The target is the DUF3052 domain-containing protein.

Target sequence: MADSTGLTLARRLGFRAGQVVMEIGYHDDVDQMLREDIENVTGQLMVDEEHRGWVDVVLLWHRQDDGDLADILADAIPPLADEGYVLILTPQPGREGHVARYAIVEALPATTLAQDPTELGDWTVLRLVGPRTKY

Starting minibinder sequence: SRLRSVEVKLPHAEVVEDRGGRLRVYLDIAAYIDVDGRVIEENYALKLIVKPEERERVIEEVLRGLAEYLRRRYQ

Structure prediction before any mutation:
């Protein structure tokens, strides 16, 4: 059921029917309701890192101890289709594992922009654009 | 017609020396997207590492690329 705004959370984050979403960093702390909403909107299960082929969105759950973000992004971006994007989810400020906005900016590949964060329950969401953007 | 305009502005830029005579540039970018008279504001951040003589050109290319991306996204 949509909330009082008429759009589900996944639709507000830009998910659409038919998208292929690669999920990275799944653990038991993820927002399971968001995951269900995404899969309901896209109409299919998210794929993992063994997926071959293009993906429309990379959904990255990232905590301080998950490894080097620059390296993770370097591996996550190549399978993105044209106009594909990354959503990084990190714990809210003050929670264990939070990764600060400046650290995310430091880790970005060349020509990649981070949109200002949005709060989502126990998580902060940043959209990365431009990994396949033409100038 | 639904998209009327995309305007991209650069309210803040910070430039620091980096290694090898390069500059490390942090940009805060504000985009204003007019869809049927409703203006949406989106804010972006990035880091660039550039040669001093290329700084202005590369920044202009980033702003232009973002504007083109937003025109496609909101068309």
């Amino acid at each position: 059921m949509a909330d009082s705004t008429g759009l589900t959370l996944a639709r507000r984050l830009g998910f659409r029917a038919g998208q292929v979403v690669m999920e990275i960093g799944y653990h038991d702390d993820v927002d399971q309701m968001l995951r269900e909403d995404i899969e309901n909107v896209t109409g299919q299960l998210m794929v993992d890192e063994e997926h071959r082929g293009w993906v429309d969105v990379v959904l990255l759950w990232h905590r301080q101890d998950d490894g080097d973000l620059a390296d993770i992004l370097a591996d996550a971006i190549p399978p993105l289709a044209d106009e594909g994007y990354v959503l990084i989810l990190t714990p809210q400020p003050g929670r264990e594992g939070h990764v600060a906005r400046y650290a995310i900016v430091e880790a970005l590949p060349a020509t990649t922009l981070a949109q200002d964060p949005t709060e989502l329950g126990d998580w902060t969401v940043l959209r990365l654009v431009g990994p396949r953007t033409k100038y | 017609s639904r998209l009327r305009s995309v305007e991209v502005k650069l309210p803040h830029a910070e430039v620091v020396e980096d290694r090898g005579g390069r500059l490390r540039v942090y940009l805060d970018i504000a985009a204003y997207i007019d869809v049927d008279g409703r203006v949406i504001e989106e804010n972006y951040a990035l880091k660039l590492i550039v040669k001093p003589e290329e700084r202005e050109r590369v920044i202009e290319e980033v702003l232009r690329g973002l504007a083109e991306y937003l025109r496609r996204r909101y068309q």

All structures and effects on binding described here were computed by a predictive model, not measured in a laboratory.

## Variant 1: Y44V+L46V

The predicted affinity conferred by Y44V+L46V trailed far behind that of the parent, the starting design. On binder strand 4, Tyr44 had rested against the target's Leu113, Gln115 and Val129, and Leu46 against Leu113. With valine at both sites, the binder could not be placed reliably, perhaps because the shorter side chains no longer covered this largely hydrophobic patch.

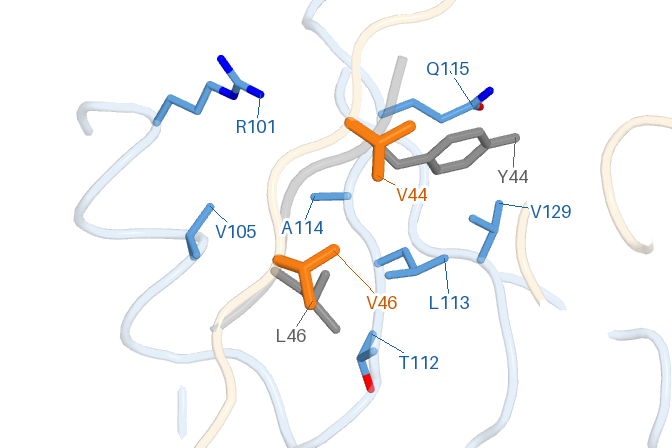
Y44V+L46V beside target Leu113, Gln115 and Val129, with old side chains in gray, new ones in orange and target residues in blue. Each close-up shows one of several predicted models, with close polar atoms joined by dashes; the text goes by what most predictions agree on, which may be fewer bonds.

## Variant 2: Y26K+R72Y

Versus the parent, the Y26K+R72Y variant was predicted to be a far weaker binder. On binder strand 3, Lys26 formed a salt bridge to target Glu106, replacing the tyrosine's hydrogen bond and packing. In the binder's helix, Tyr72 lay against target Glu83 but could not pair with its charge as arginine had. Either exchange could have been costly, and a new contact between binder Val62 and target Leu113 evidently did not compensate.

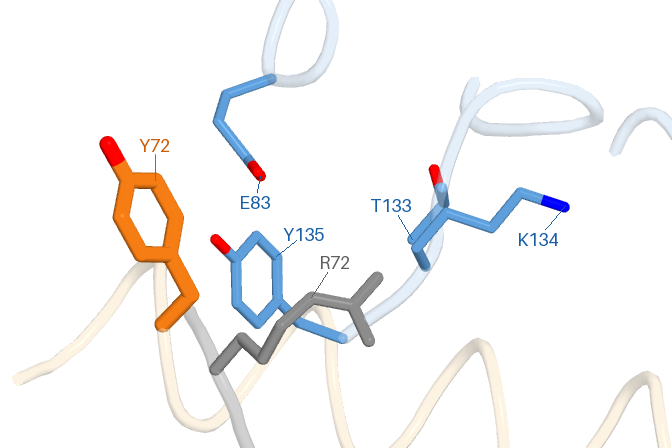
R72Y with target Glu83, Thr133, Lys134 and Tyr135.

## Variant 3: I29L+Y44M

The computed effect of I29L+Y44M on binding was severely detrimental. Ile29, on binder strand 3, had only grazed target Leu113, whereas binder Tyr44 had packed broadly in that area. No dependable complex emerged. Methionine is hydrophobic but flexible and may have been a poor substitute for a flat ring, although its effect was not separated from that of I29L.

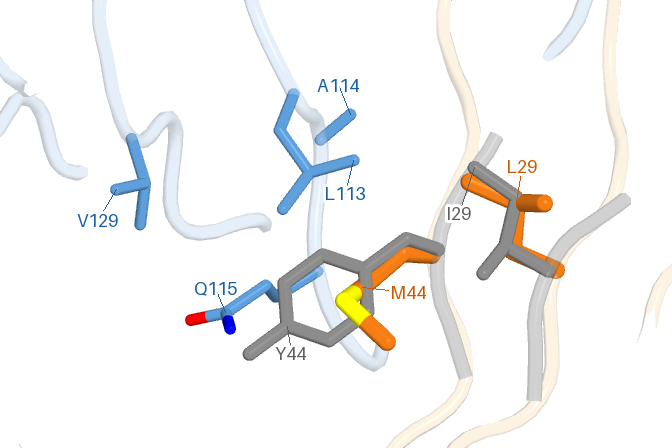
I29L+Y44M with target Leu113, Ala114, Gln115 and Val129.

## Variant 4: K47P+Y69V

With K47P+Y69V in place, predicted binding fell steeply. Lys47 on binder strand 4 had held target Glu106 through packing, a salt bridge and a hydrogen bond to its backbone, while Tyr69 in the binder's helix had touched target Val129. The variant's position on the target was uncertain. Proline removes the charge and tends to disrupt strands, but the shortened side chain at position 69 may also have mattered.

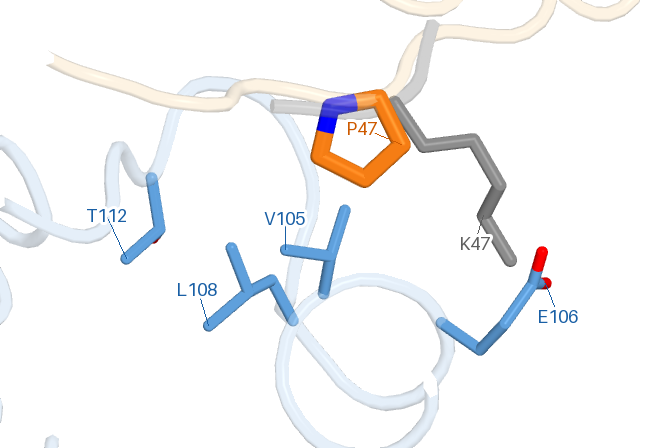
K47P, laid onto the parent's pose, near target Val105 and Glu106.

## Variant 5: Y26H+A45E

The Y26H+A45E variant looked like a large step backward in the prediction. Binder His26 made no lasting target contact, and binder Lys47 lost its hydrogen bond to the backbone of target Glu106. On strand 4, Glu45 kept the backbone bond to target Ala114, paired with target Arg101 and touched target Val105, while binder Val62 reached target Leu113. The losses around Glu106 may have outweighed these gains.

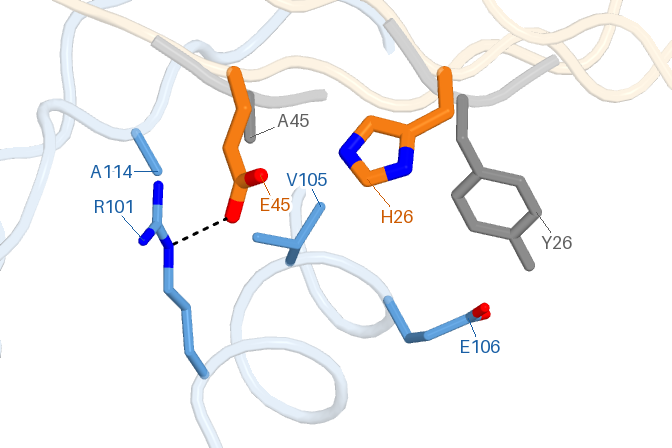
Y26H+A45E with target Arg101, Val105, Glu106 and Ala114.

## Variant 6: D28N+R72L

Swapping in D28N+R72L was expected to leave binding about as strong as the parent's. Asp28 on binder strand 3 had formed a salt bridge with target Arg101, as had binder Arg72 with target Glu83. Asn28 merely brushed Arg101, and Leu72 had no stable partner. These bridges apparently contributed little, as often happens when water competes for charged groups. The parent was retained.

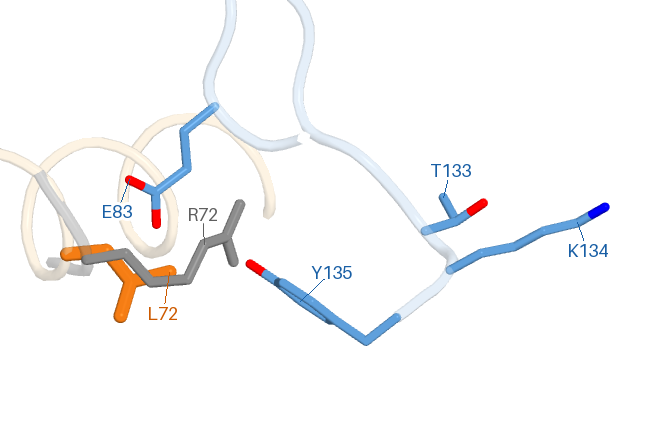
R72L with target Glu83, Thr133, Lys134 and Tyr135.

## Variant 7: Y26H+K47S

The modelled affinity conferred by Y26H+K47S trailed that of the parent. Binder His26 lay against target Tyr102 instead of Glu106. Binder Ser47 still touched Glu106 but lacked the lysine's hydrogen bond and salt bridge. Binder Arg24 picked up a salt bridge to that glutamate, which may have partly offset the lost polar contacts.

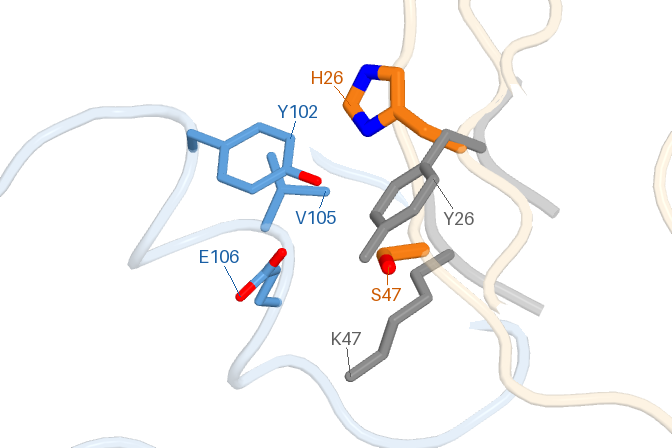
Y26H+K47S with target Tyr102, Val105 and Glu106.

## Variant 8: Y44R+E68R

Compared with the parent, Y44R+E68R was predicted to bind much more weakly. Glu68 in the binder's helix had made no consistent target contact, and the variant found no convincing placement. A likely difficulty was putting charged Arg44 where tyrosine had covered target Leu113 and Val129, though the charge reversal at position 68 could have acted indirectly.

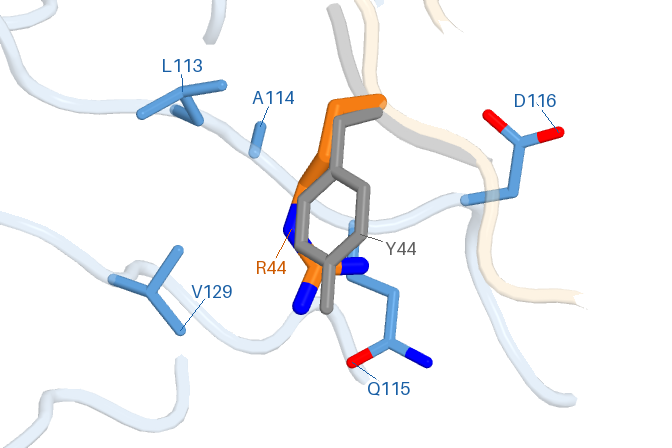
Y44R, superimposed on the parent's pose, near target Leu113, Gln115 and Val129.

## Variant 9: A45V+G65A

The predicted effect of A45V+G65A on binding was detrimental. Binder Val45 preserved the backbone hydrogen bond to target Ala114 and added packing against target Arg101. In the binder's helix, Gly65 had skimmed target Tyr135, whereas Ala65 met target Thr133. These contacts did not explain the decline.

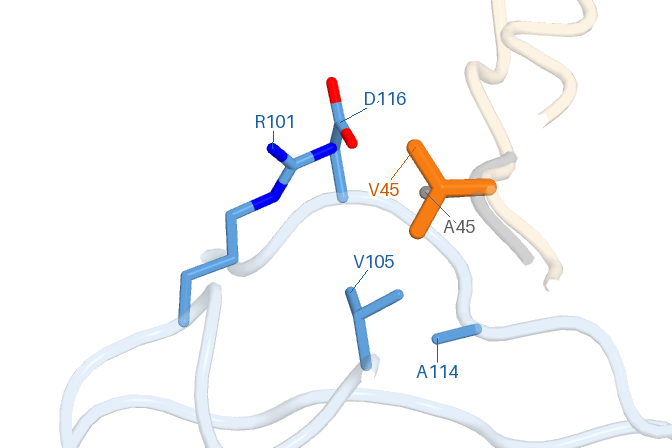
A45V with target Arg101, Val105, Ala114 and Asp116.

## Variant 10: N43K+L46Y

With N43K+L46Y in place, computed binding dropped sharply. On binder strand 4, Asn43 had packed against target Asp116 and shared a backbone hydrogen bond with it, while Leu46 had touched target Leu113. Lysine might in principle pair with the aspartate, but no trustworthy arrangement was obtained. The bulkier Tyr46 may have crowded the interface, although neither change was tested alone.

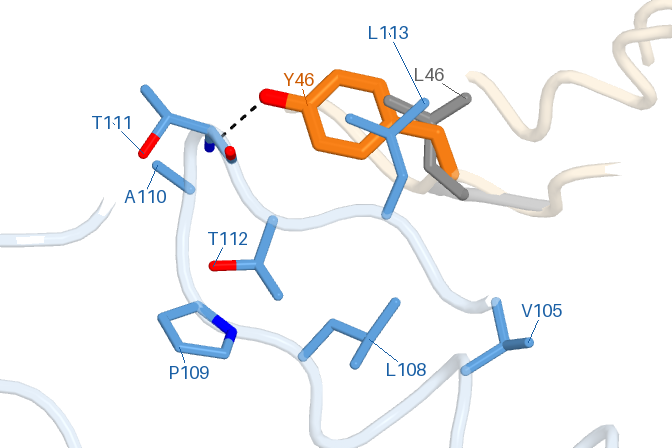
L46Y with target Val105, Leu108, Thr112 and Leu113.

## Variant 11: I29F+L46A

In the model, I29F+L46A looked like an improvement. Where binder Ile29 had scarcely reached target Leu113, Phe29 packed against it, and binder Ala46 maintained contact with the same leucine. Enlarging a side chain on strand 3 while trimming one on strand 4 plausibly gave the ring room to fit. Both changes were carried forward in the new parent.

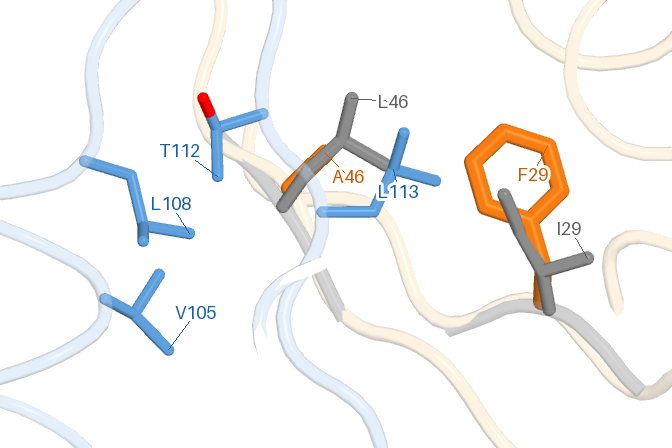
I29F+L46A with target Val105, Leu108, Thr112 and Leu113.

## Variant 12: Y44Q+R57L

Introducing Y44Q+R57L was expected to leave a far weaker binder than the new parent. Arg57 in the binder's helix had no regular target partner, so the more evident loss was the Tyr44 ring over target Leu113, Gln115 and Val129. As with valine, methionine and arginine, the variant carrying glutamine could not be placed with confidence. This pattern suggested a need for the ring, although every replacement came with another change.

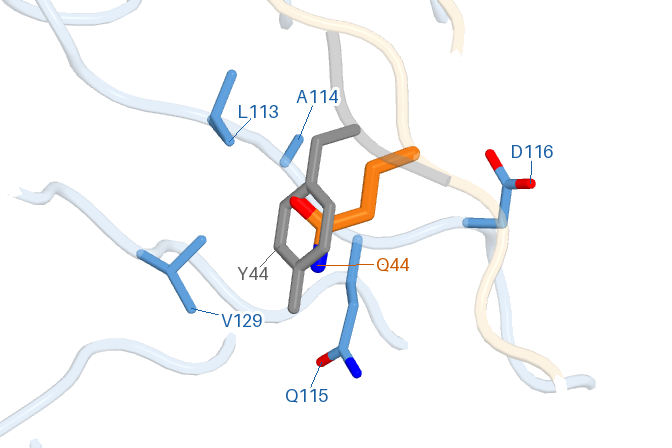
Y44Q with target Leu113, Gln115, Asp116 and Val129.

## Variant 13: R24K+V62L

The predicted affinity conferred by R24K+V62L exceeded that of the parent. On binder strand 3, Arg24 had lacked a persistent contact, but Lys24 formed a salt bridge with target Glu106, while binder Tyr26 stopped packing against that residue. In the binder's helix, Val62 had touched target Leu113, and the longer Leu62 met target Thr111 instead. The charge pair, the shifted packing or both could have helped. This variant became the parent.

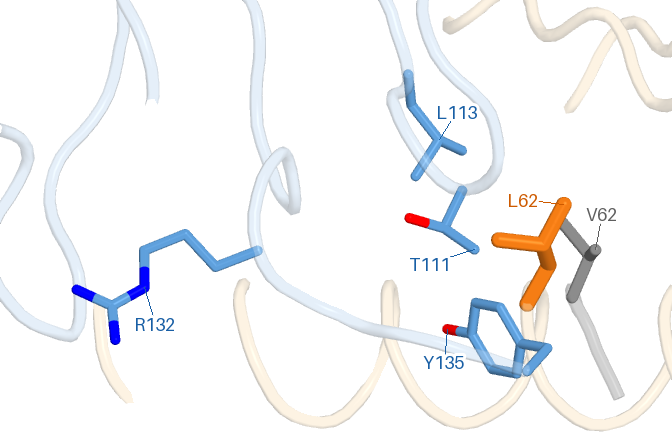
V62L with target Thr111, Leu113, Arg132 and Tyr135.

## Variant 14: R2N+K47F

Versus this parent, R2N+K47F was modelled as much the weaker binder. Position 2, in a binder loop, held no steady contact before or after. Binder Phe47 spread across target Tyr102, Val105 and Glu106, and binder Lys24 and Tyr26 gained packing nearby. However, the hydrogen bonds from Lys47 and Tyr26 to Glu106 disappeared, suggesting that added packing could not replace polar partners on this target helix.

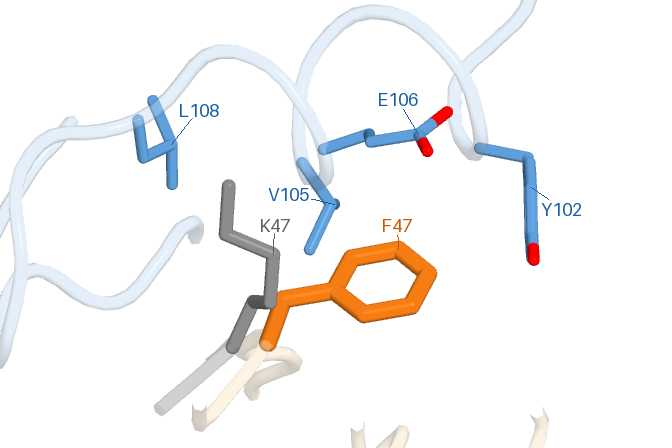
K47F with target Tyr102, Val105, Glu106 and Leu108.

## Variant 15: V16I+Y32F

The computed effect of V16I+Y32F on binding was roughly neutral. Position 16 on binder strand 2 and position 32 on strand 3 did not engage the target consistently with either side chain. Such conservative changes outside the contact surface presumably left the interface undisturbed. Neither was kept.

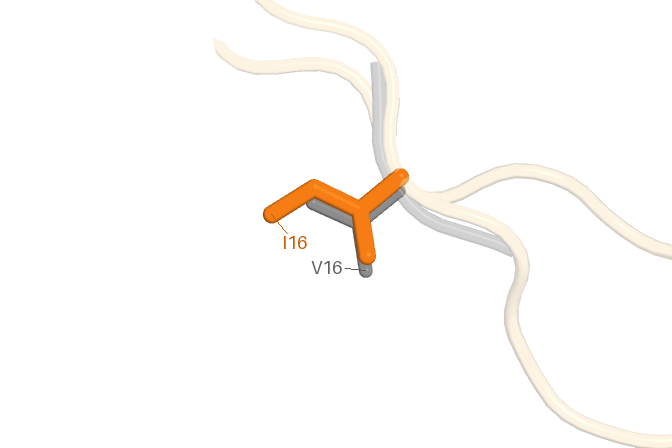
V16I, with no target residue near enough to be drawn.

## Variant 16: K47F+E56D

With K47F+E56D in place, predicted binding fell far below the parent's. Binder Phe47 lay against target Val105 and Glu106, and the glutamate again lost its hydrogen bonds from binder positions 26 and 47, though Lys24 now packed against it. Tyr26 instead bonded to target Arg101 and touched Val105. In the binder's helix, position 56 remained without a stable contact, and Arg72 lost its bridge to target Glu83. The recurring disruption at Glu106 seemed the likeliest cause.

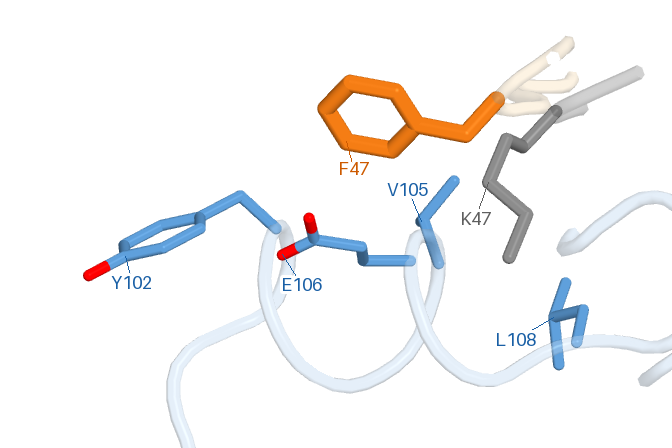
K47F beside target Val105 and Glu106, with Tyr102 and Leu108 also drawn.

## Variant 17: K47F+V58R

The K47F+V58R variant looked like a step backward in modelled binding. Arg58 in the binder's helix only grazed target Ala110. Binder Phe47 covered target Tyr102, Val105 and Glu106, and binder Lys24 gained packing on Glu106, but the same hydrogen bonds vanished, along with the bridge from binder Asp28 to target Arg101. K47F had now fared poorly with different companions, which pointed to the loss of lysine itself.

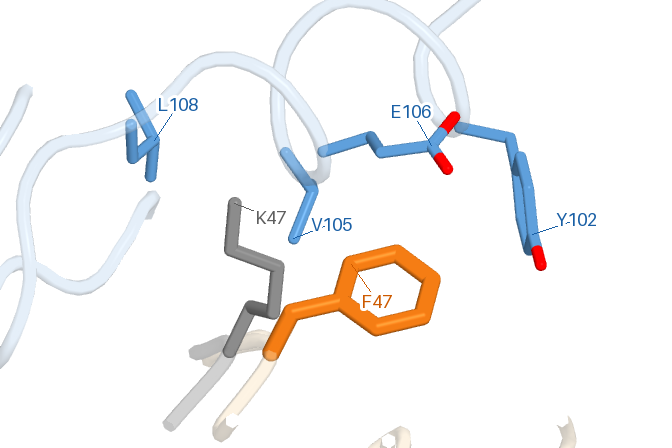
K47F near target Tyr102, Val105, Glu106 and Leu108.

## Variant 18: L63M+Y69I

Swapping in L63M+Y69I was predicted to give a stronger binder than the parent. Both positions lay in the binder's helix, where neither Leu63 nor Met63 held a target contact. Tyr69 had rested on target Val129, and Ile69 touched both Val129 and Gly130. The compact, branched side chain may have fitted this surface more closely, though an indirect contribution from Met63 remained possible. Both changes were kept.

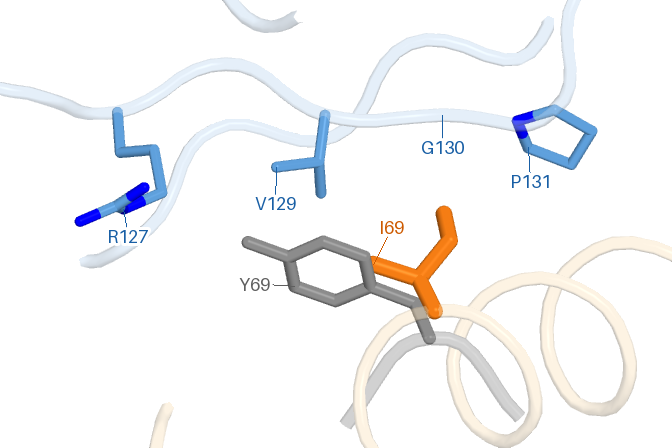
Y69I with target Arg127, Val129, Gly130 and Pro131.

## The resulting design

The best design was variant 18, which carried R24K+I29F+L46A+V62L+L63M+Y69I. Its interface was modelled with confidence, and it was predicted to bind far better than the starting design.

Final sequence: SRLRSVEVKLPHAEVVEDRGGRLKVYLDFAAYIDVDGRVIEENYAAKLIVKPEERERVIEELMRGLAEILRRRYQ

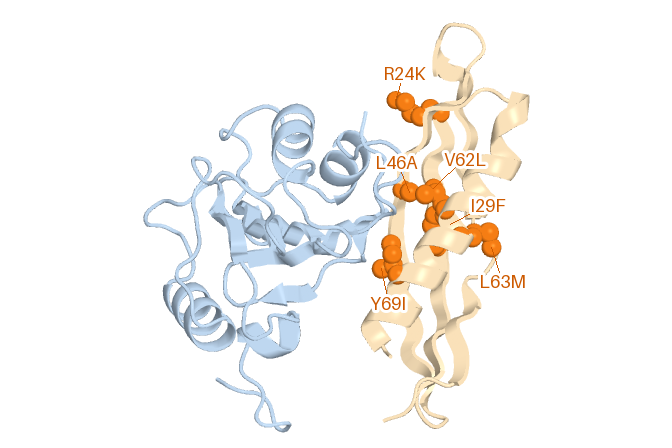
The final complex, with the target in pale blue, the binder in pale orange and side chains that differ from the start as orange spheres.

## What this target wants from a binder

The predictions favored a binder strand paired with the target's backbone, through hydrogen bonds from binder Asn43 to target Asp116 and from binder Ala45 to target Ala114. Beside it, they favored hydrophobic cover for target Leu113 and Val129, with binder Tyr44 as the apparent anchor and an aromatic Phe29 accompanied by a small Ala46. Aliphatic side chains in the binder's helix extended this cover, Leu62 at target Thr111 and Ile69 at target Val129 and Gly130. Each gain came from paired changes, so individual contributions remained unresolved.

At target Glu106, the predictions favored polar partners: hydrogen bonds from binder Tyr26 and Lys47, and a salt bridge from binder Lys24. The bridges from binder Asp28 and Arg72 seemed more dispensable.

The changes to avoid, as far as these paired comparisons showed, were replacing binder Tyr44, Lys47 or Tyr26 and enlarging binder positions 45 or 46. Extra contacts never restored predicted binding in a variant that had given up hydrogen bonding to target Glu106.